Nanobody variants against an ABM domain-containing protein

The nanobody covers a largely helical, proline-rich surface, with its adjoining loops, on an ABM domain-containing protein from Pseudomonadota.

Target sequence: MFTTLAEVEIGDLGQFLSIFATDGRMKREAHGSLGAEVLSAVDGPDRVMVLIDWRDEDAYNAFLADPSVPPTMARGGAKGRPRFTPMKRAGRFAA

Starting nanobody: QVQLQESGGGLVQPGGSLRLSCAASGFTINDYWMYWVRQAPEKGLEWVSTIKPGSNKTYYKDSVKGRFTVSRDNAKNTLYLQMNSLKPEDAAQYYCAKTLEPDTDGYVDLDTDIYRGQGTQVTVSS

Predicted complex (target, then binder):
């Protein structure tokens, strides 16, 4: 499993989530995504942080190399190129 | 002047094979992200495959993985797409494409940030 954090400015959270759950889901599934979580600051809804789990690093690289991904992000209101950071899930805790 | 000339399309039966070529001039293909994209009638452009500059890393749309192979011959400045086990849904105009700038990270918009040739028609008939 390979995890990434994507950070991007957006125009509207509702528009972003609508596309993320439909066309965006299709793109992630086509490239072996295992799931995703979207976070937005309480007082800063014009930026999202997206944690995405991929089957492996090759799946993530294939997603980045698919030029149909950026226009899908743009339909979701993404402003510019997201910053993608490889992540390690260091732990999950009950409290 | 930058040019991409696709060739090798044609009529093939389901299960058949074709090899597309893309002769490039005015730039060195090994310096750019190169793509195969396709367009069926009344549909948008669809990504097929990508080859990374300076390497043999290749990426494919799920529906063609294992059937199609993208390759590059740097000495001939030519990109290829070997298409095996062709299906009716593969019928389309196929375009060779490149990023507008060299040395990018490959995150580019298919609709606005690529240069493509005139295309070559692939027809799959029963």
């Amino acid at each position: 499993m390979f995890t990434t954090l994507a950070e991007v400015e957006i125009g509207d959270l509702g528009q972003f989530l609508s596309i993320f759950a439909t066309d965006g889901r299709m793109k992630r599934e086509a490239h072996g995504s295992l799931g995703a979580e979207v976070l937005s600051a309480v007082d800063g809804p014009d930026r999202v942080m997206v944690l995405i789990d991929w089957r492996d690093e090759d799946a993530y690289n294939a997603f980045l190399a698919d030029p149909s991904v950026p226009p899908t992000m743009a339909r979701g209101g993404a402003k510019g190129r997201p910053r993608f950071t490889p992540m390690k899930r260091a732990g999950r805790f009950a409290a | 002047q930058v040019q991409l000339q696709e060739s090798g399309g044609g009529l093939v039966q389901p299960g058949g094979s074709l090899r597309l070529s893309c002769a490039a001039s005015g730039f060195t293909i090994n310096d750019y992200w190169m793509y195969w994209v396709r367009q069926a009638p009344e549909k948008g452009l669809e990504w097929v495959s990508t080859i990374k500059p300076g390497s043999n890393k290749t990426y494919y749309k799920d529906s063609v993985k294992g059937r199609f192979t993208v390759s590059r011959d740097n000495a001939k400045n030519t990109l290829y797409l070997q298409m095996n086990s062709l299906k009716p849904e593969d019928a389309a105009q196929y375009y060779c494409a490149k990023t507008l700038e060299p040395d990018t990270d490959g995150y580019v918009d298919l609709d606005t940030d690529i240069y493509r040739g005139q295309g070559t028609q692939v027809t799959v008939s029963s």

Numbering is sequential along each chain and follows no antibody scheme. All structures, and every judgment of whether a mutation strengthens or weakens binding, are computed rather than measured.

At the start, the binder's CDR2 residues T50 and Y59 meet the target helix carrying N61, A62 and A65. Binder Y35, W47 and L110 gather around target P67. In CDR3, D105 pairs with target R81, while Y107 and D109 lie against target P70. Each variant is made from, and compared with, the best design so far, called the incumbent.

1. Y to S at position 107 is expected to weaken binding greatly. The tyrosine rests on target P70, R81, P82 and F84, whereas the serine variant cannot be placed reliably. Serine is probably too small to cover this largely nonpolar patch, and Y107 stays.

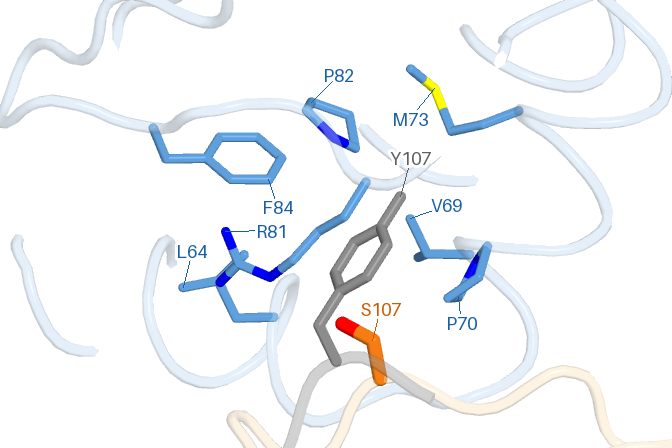
Y to S at position 107, overlaid on the earlier pose, with the old side chain gray, the new one orange and target residues including P70, R81 and F84 blue. The close-ups each come from a single predicted structure, whose polar contacts are dashed; some don't hold up in repeat predictions, and the text doesn't count them.

2. Y to K at position 59 and Y to F at position 107 in the binder: likely a far poorer binder than the incumbent. No dependable complex emerges. One mutation brings a charge toward target N61, A62 and A65, and the other removes a hydroxyl from the ring on target P70. Their effects cannot be separated, and neither is kept.

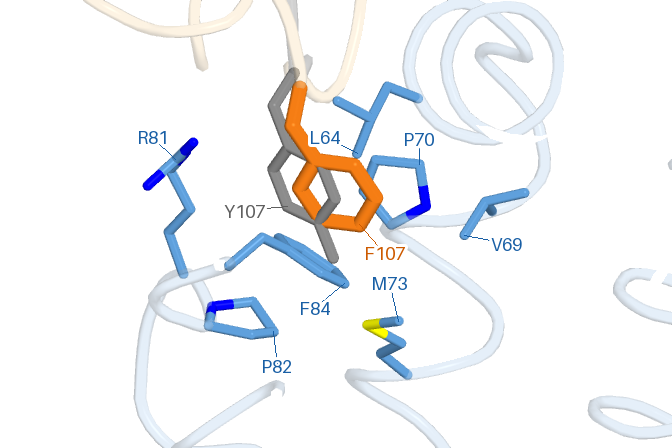
Y to F at position 107, with target P70, R81, P82 and F84.

3. If Y is changed to W at position 107, the binder is predicted to bind better. Tryptophan retains the tyrosine's contacts and also reaches target L64, V69 and M73. The larger ring system plausibly buries more hydrophobic surface. This variant becomes the incumbent.

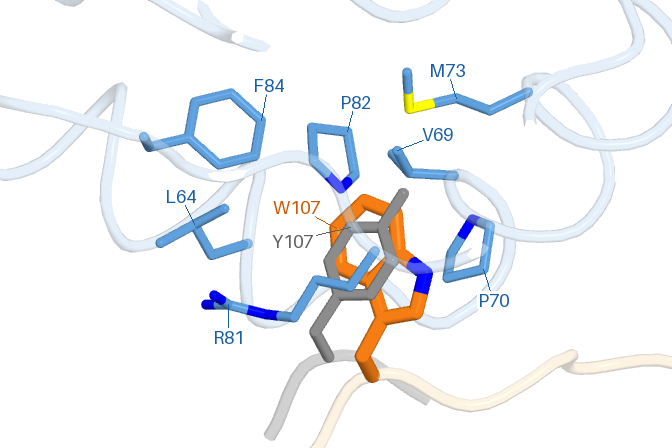
Y to W at position 107, with target L64, V69, P70 and M73.

4. Predicted affinity for T to I at position 50 with D to W at position 105 is severely compromised. I50 still touches target A65 but loses threonine's hydrogen bond to its backbone, and W105 only grazes target L64 and R81, without the salt bridge. The binder shifts: W107 gains contact with target F63 and a backbone hydrogen bond to L64, while contacts with target H31 and P71 and the backbone bond to P67 disappear. Either mutation could be responsible, and both are dropped.

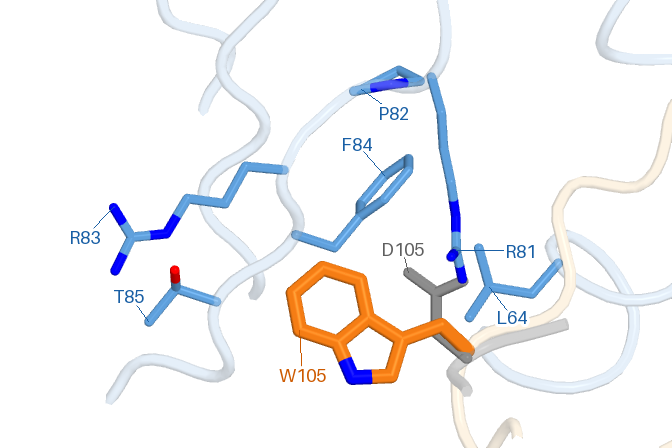
D to W at position 105, with the old binder overlaid on the new pose, near target L64 and R81.

5. All told, the variant with D to P at position 109 is predicted to bind much more weakly. The incumbent's aspartate lies against target P71, but the variant has no clear placement. Proline removes a charge and restricts the backbone, either of which may unsettle CDR3. D109 stays.

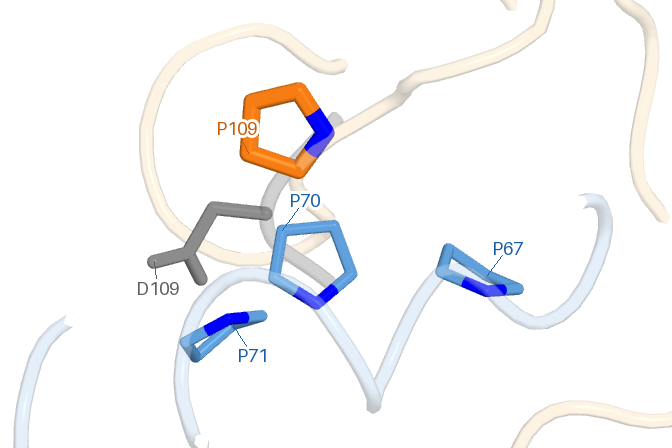
D to P at position 109, with target P67, P70 and P71.

6. Y to W at position 59 with L to I at position 110 is expected to improve binding. W59 meets the same target residues as tyrosine, N61, A62 and A65. I110, like leucine, sits against target P67 and S68 and forms a backbone hydrogen bond with P67. These unchanged contacts do not explain the gain or assign it to either mutation. Both are carried forward.

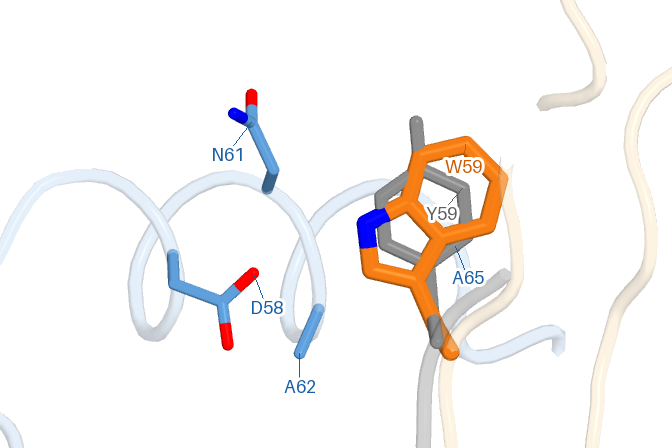
Y to W at position 59, with target N61, A62 and A65.

7. W to Y at position 107 in the binder: likely a poorer binder than the incumbent. Tyrosine holds target P70, R81 and P82 but gives up V69, M73 and F84. A new salt bridge between binder K57 and target D58 apparently does not make up for the smaller hydrophobic footprint, and W107 is retained.

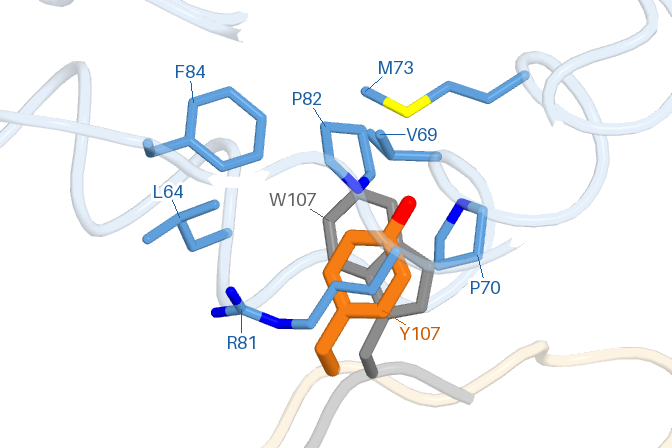
W to Y at position 107, with target V69, P70, M73 and F84.

8. If D is changed to E at both positions 105 and 109, the binder is predicted to bind worse. E105 only brushes target R81, losing the salt bridge, while E109 touches target P70 as well as P71. Charge is conserved, so side-chain length seems to matter at one or both sites. The aspartates remain.

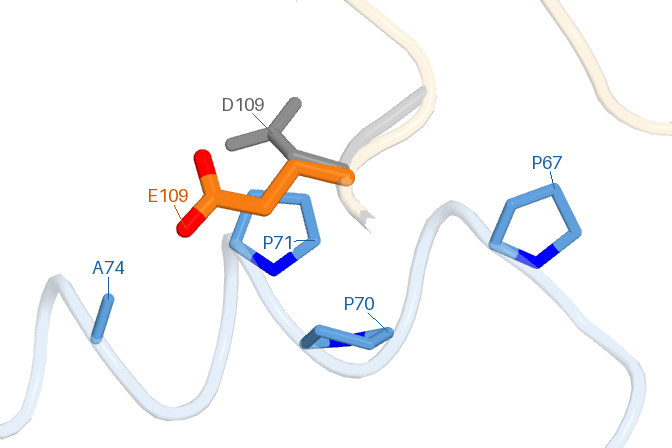
D to E at position 109, with target P67, P70 and P71.

9. Computed affinity for V to W at position 108 is severely compromised. This CDR3 valine makes only glancing contact with target P67, P70 and P71, whereas tryptophan settles against P70. The added contact does not account for the loss, although the bulk may disturb how the loop sits. V108 is kept.

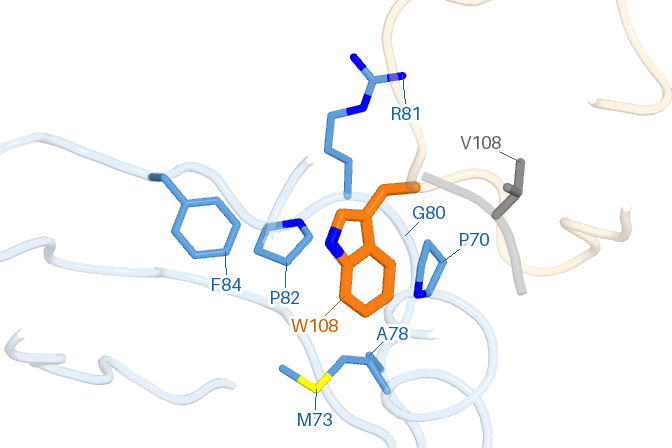
V to W at position 108, with the old binder overlaid on the new pose, near target P70, M73 and R81.

10. All told, the variant with W to I at position 107 and I to M at position 110 is predicted to bind far more weakly. It yields no trustworthy arrangement on the target. The mutations remove the ring lying between target P70 and P82 and put a more flexible chain beside P67. Their shares in the loss are unknown, and neither is adopted.

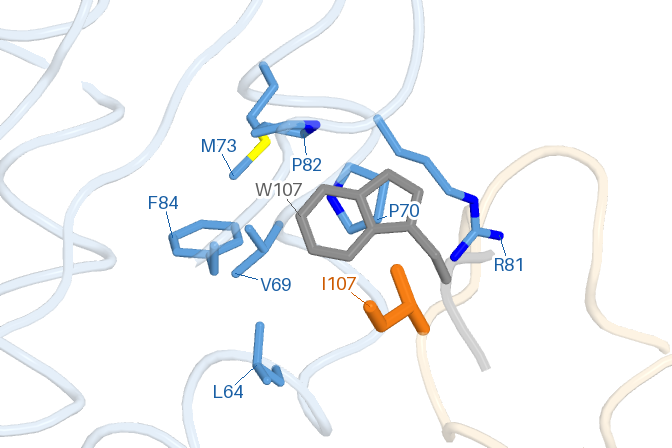
W to I at position 107, with target V69, P70, M73 and P82.

11. W to K at position 59 is expected to weaken binding sharply. Lysine preserves the contacts with target N61, A62 and A65 and even adds a salt bridge to D58, so the contacts offer no explanation. One possibility is that shielding a charge from water beside these alanines costs more than the ion pair returns. The incumbent stands.

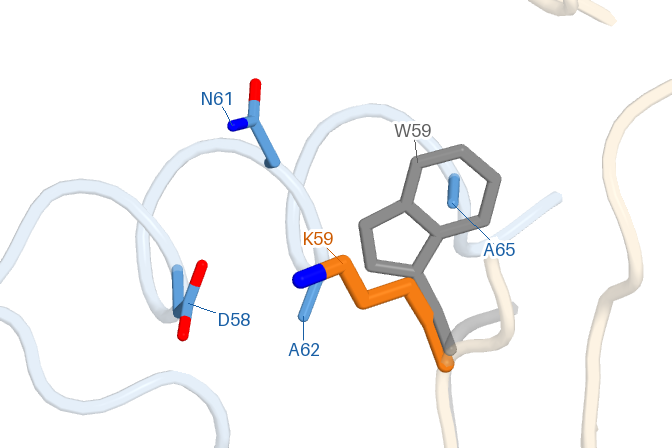
W to K at position 59, with target D58, N61, A62 and A65.

12. W to E at position 59 and I to L at position 110 in the binder: likely a much poorer binder than the incumbent. Its position on the target is uncertain. Leucine was accommodated in earlier designs, so suspicion falls on placing glutamate near target D58, though that mutation is not tested alone. Both are discarded.

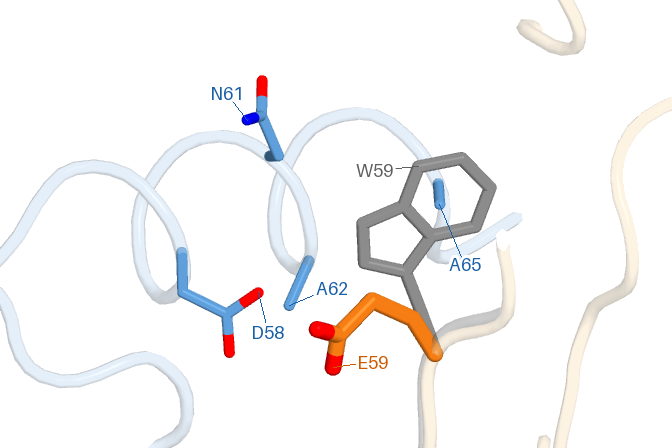
W to E at position 59, overlaid on the earlier pose, with target D58, A62 and A65.

13. If Y is changed to I at position 35, the binder is predicted to bind worse. The CDR1 tyrosine leans on target P67, while isoleucine makes no lasting target contact, although binder V108 now meets that proline. Aromatic rings pack well against proline, and isoleucine probably lacks the reach. Y35 stays.

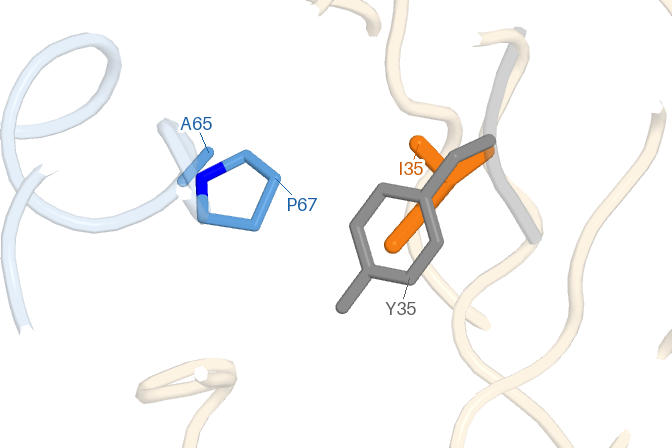
Y to I at position 35, with target A65 and P67.

14. Modelled affinity for D to L at position 105 is compromised. Leucine resembles aspartate in shape but carries no charge, so the salt bridge to target R81 is lost and no stable contact replaces it. This single mutation suggests that the ion pair is useful, and D105 is retained.

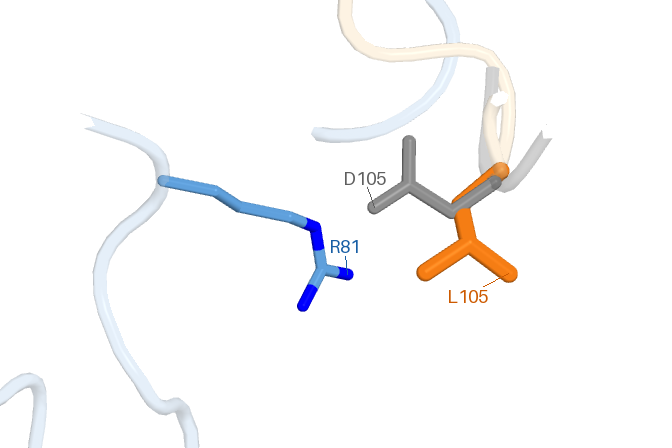
D to L at position 105, with target R81.

15. All told, the variant with I to S at position 110 is predicted to bind much more weakly. Serine merely skims target P71, losing the packing on P67 and S68 and the backbone hydrogen bond. Binder W107 also leaves target V69, and binder D109 leaves target P71. The nonpolar side chain appears to seat this whole stretch of CDR3, and I110 stays.

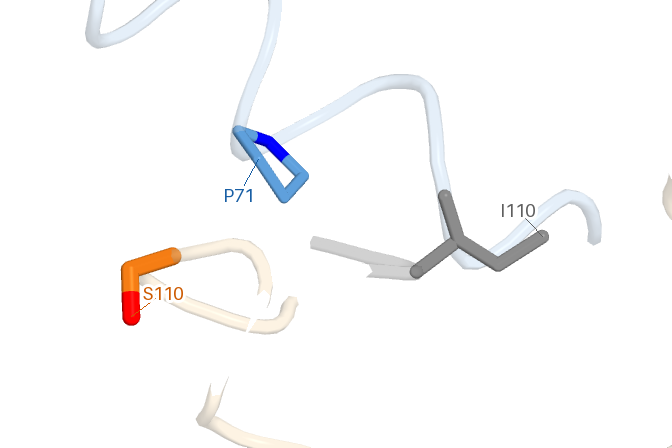
I to S at position 110, with the old binder overlaid on the new pose, near target P71.

16. W to N at position 59 with I to H at position 110 is expected to weaken binding greatly. No convincing complex is obtained. A small amide replaces the ring on the target's A62 and A65, and a polar ring replaces the aliphatic chain on its P67. This pair alone cannot show which matters more, and the incumbent is unchanged.

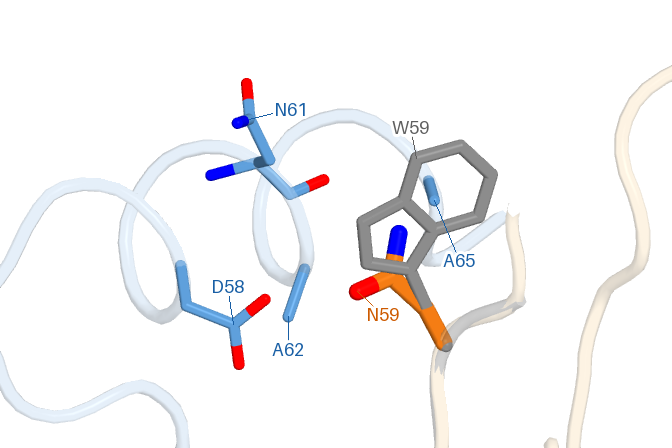
W to N at position 59, overlaid on the earlier pose, with target N61, A62 and A65.

17. D to I at position 109 in the binder: likely a far poorer binder than the incumbent. As with proline, the variant cannot be positioned with confidence. Aspartate's contact with target P71 hardly explains such sensitivity, but a small polar residue may support the loop's shape or solvation. D109 remains.

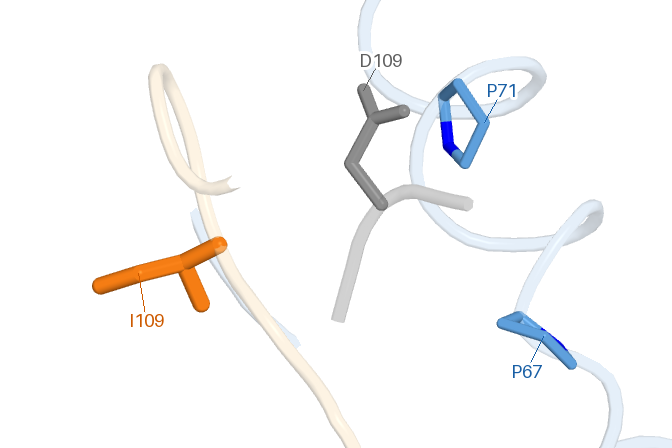
D to I at position 109, overlaid on the earlier pose, with target P67 and P71.

18. If Y to F at position 35 is combined with W to Q at position 107, the binder is predicted to bind far worse. F35 still rests on target P67. Q107 meets target L64 and R81 but loses V69, P70, M73, P82 and F84, while binder K57 gains a salt bridge to target D58. The lost packing is the likelier cause, although it is not isolated here. Neither mutation is kept.

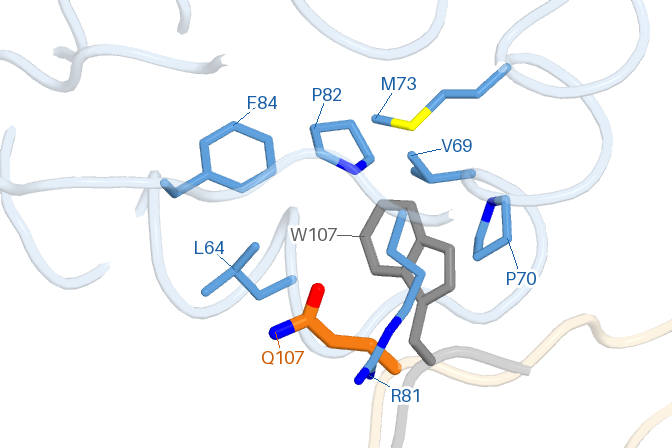
W to Q at position 107, with target L64, P70, M73 and R81.

19. Predicted affinity for W to N at position 59 is improved. Asparagine keeps target A62 and A65 but loses N61, and binder K65 comes close to the like-charged target R55, so the contacts do not explain the gain. A ring is apparently unnecessary here, which points to H110 as the probable liability in variant 16. N59 is carried forward.

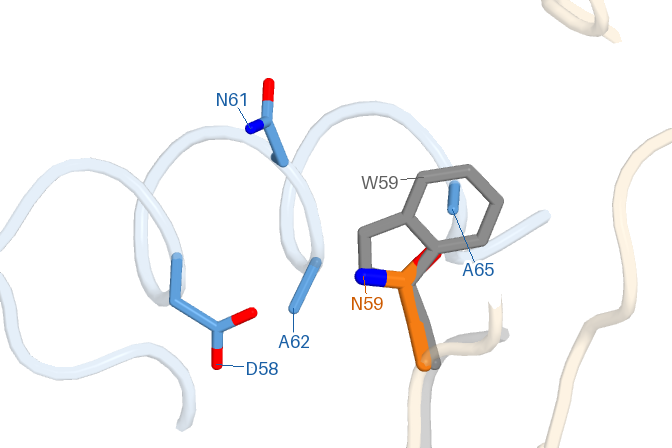
W to N at position 59, with target D58, N61, A62 and A65.

Variant 19 is the best design overall, differing from the start by Y to N at position 59, Y to W at position 107 and L to I at position 110. It is predicted to bind far better than the starting nanobody, with moderate confidence in the modelled interface.

Final sequence: QVQLQESGGGLVQPGGSLRLSCAASGFTINDYWMYWVRQAPEKGLEWVSTIKPGSNKTNYKDSVKGRFTVSRDNAKNTLYLQMNSLKPEDAAQYYCAKTLEPDTDGWVDIDTDIYRGQGTQVTVSS

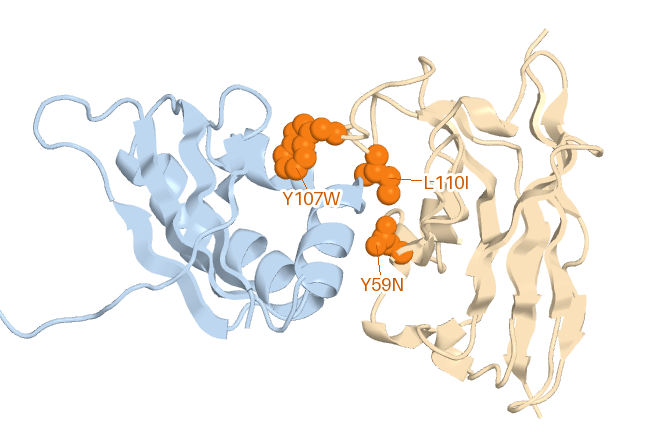
The whole final complex, with the target pale blue, the binder pale orange and side chains that differ from the start as orange spheres.

Against this target, the predictions favor an interface carried mainly by CDR3. Position 107 does best with a large aromatic, tryptophan, spanning target V69, P70, M73, R81 and P82. Position 110 suits a branched aliphatic residue against target P67 and S68, with its backbone bonded to P67. Aspartate is preferred at 105, opposite target R81, and at 109, beside target P71.

Outside CDR3, the predictions favor an aromatic at 35 against target P67 and a neutral residue at 59, where asparagine is the best of those tried. The final model also has binder W47 spread over target H31, A62, A65, D66 and P67, and binder T50 hydrogen-bonded to target A65. Binder D62 and K65 pair with target R55 and D58, respectively. None of these supporting residues is tested alone.

The predictions argue against serine at 107 or 110, tryptophan at 108, proline or isoleucine at 109, loss of the charge at 105, and lysine or probably glutamate at 59. They also caution against accepting a mutation simply because it adds a contact or a salt bridge.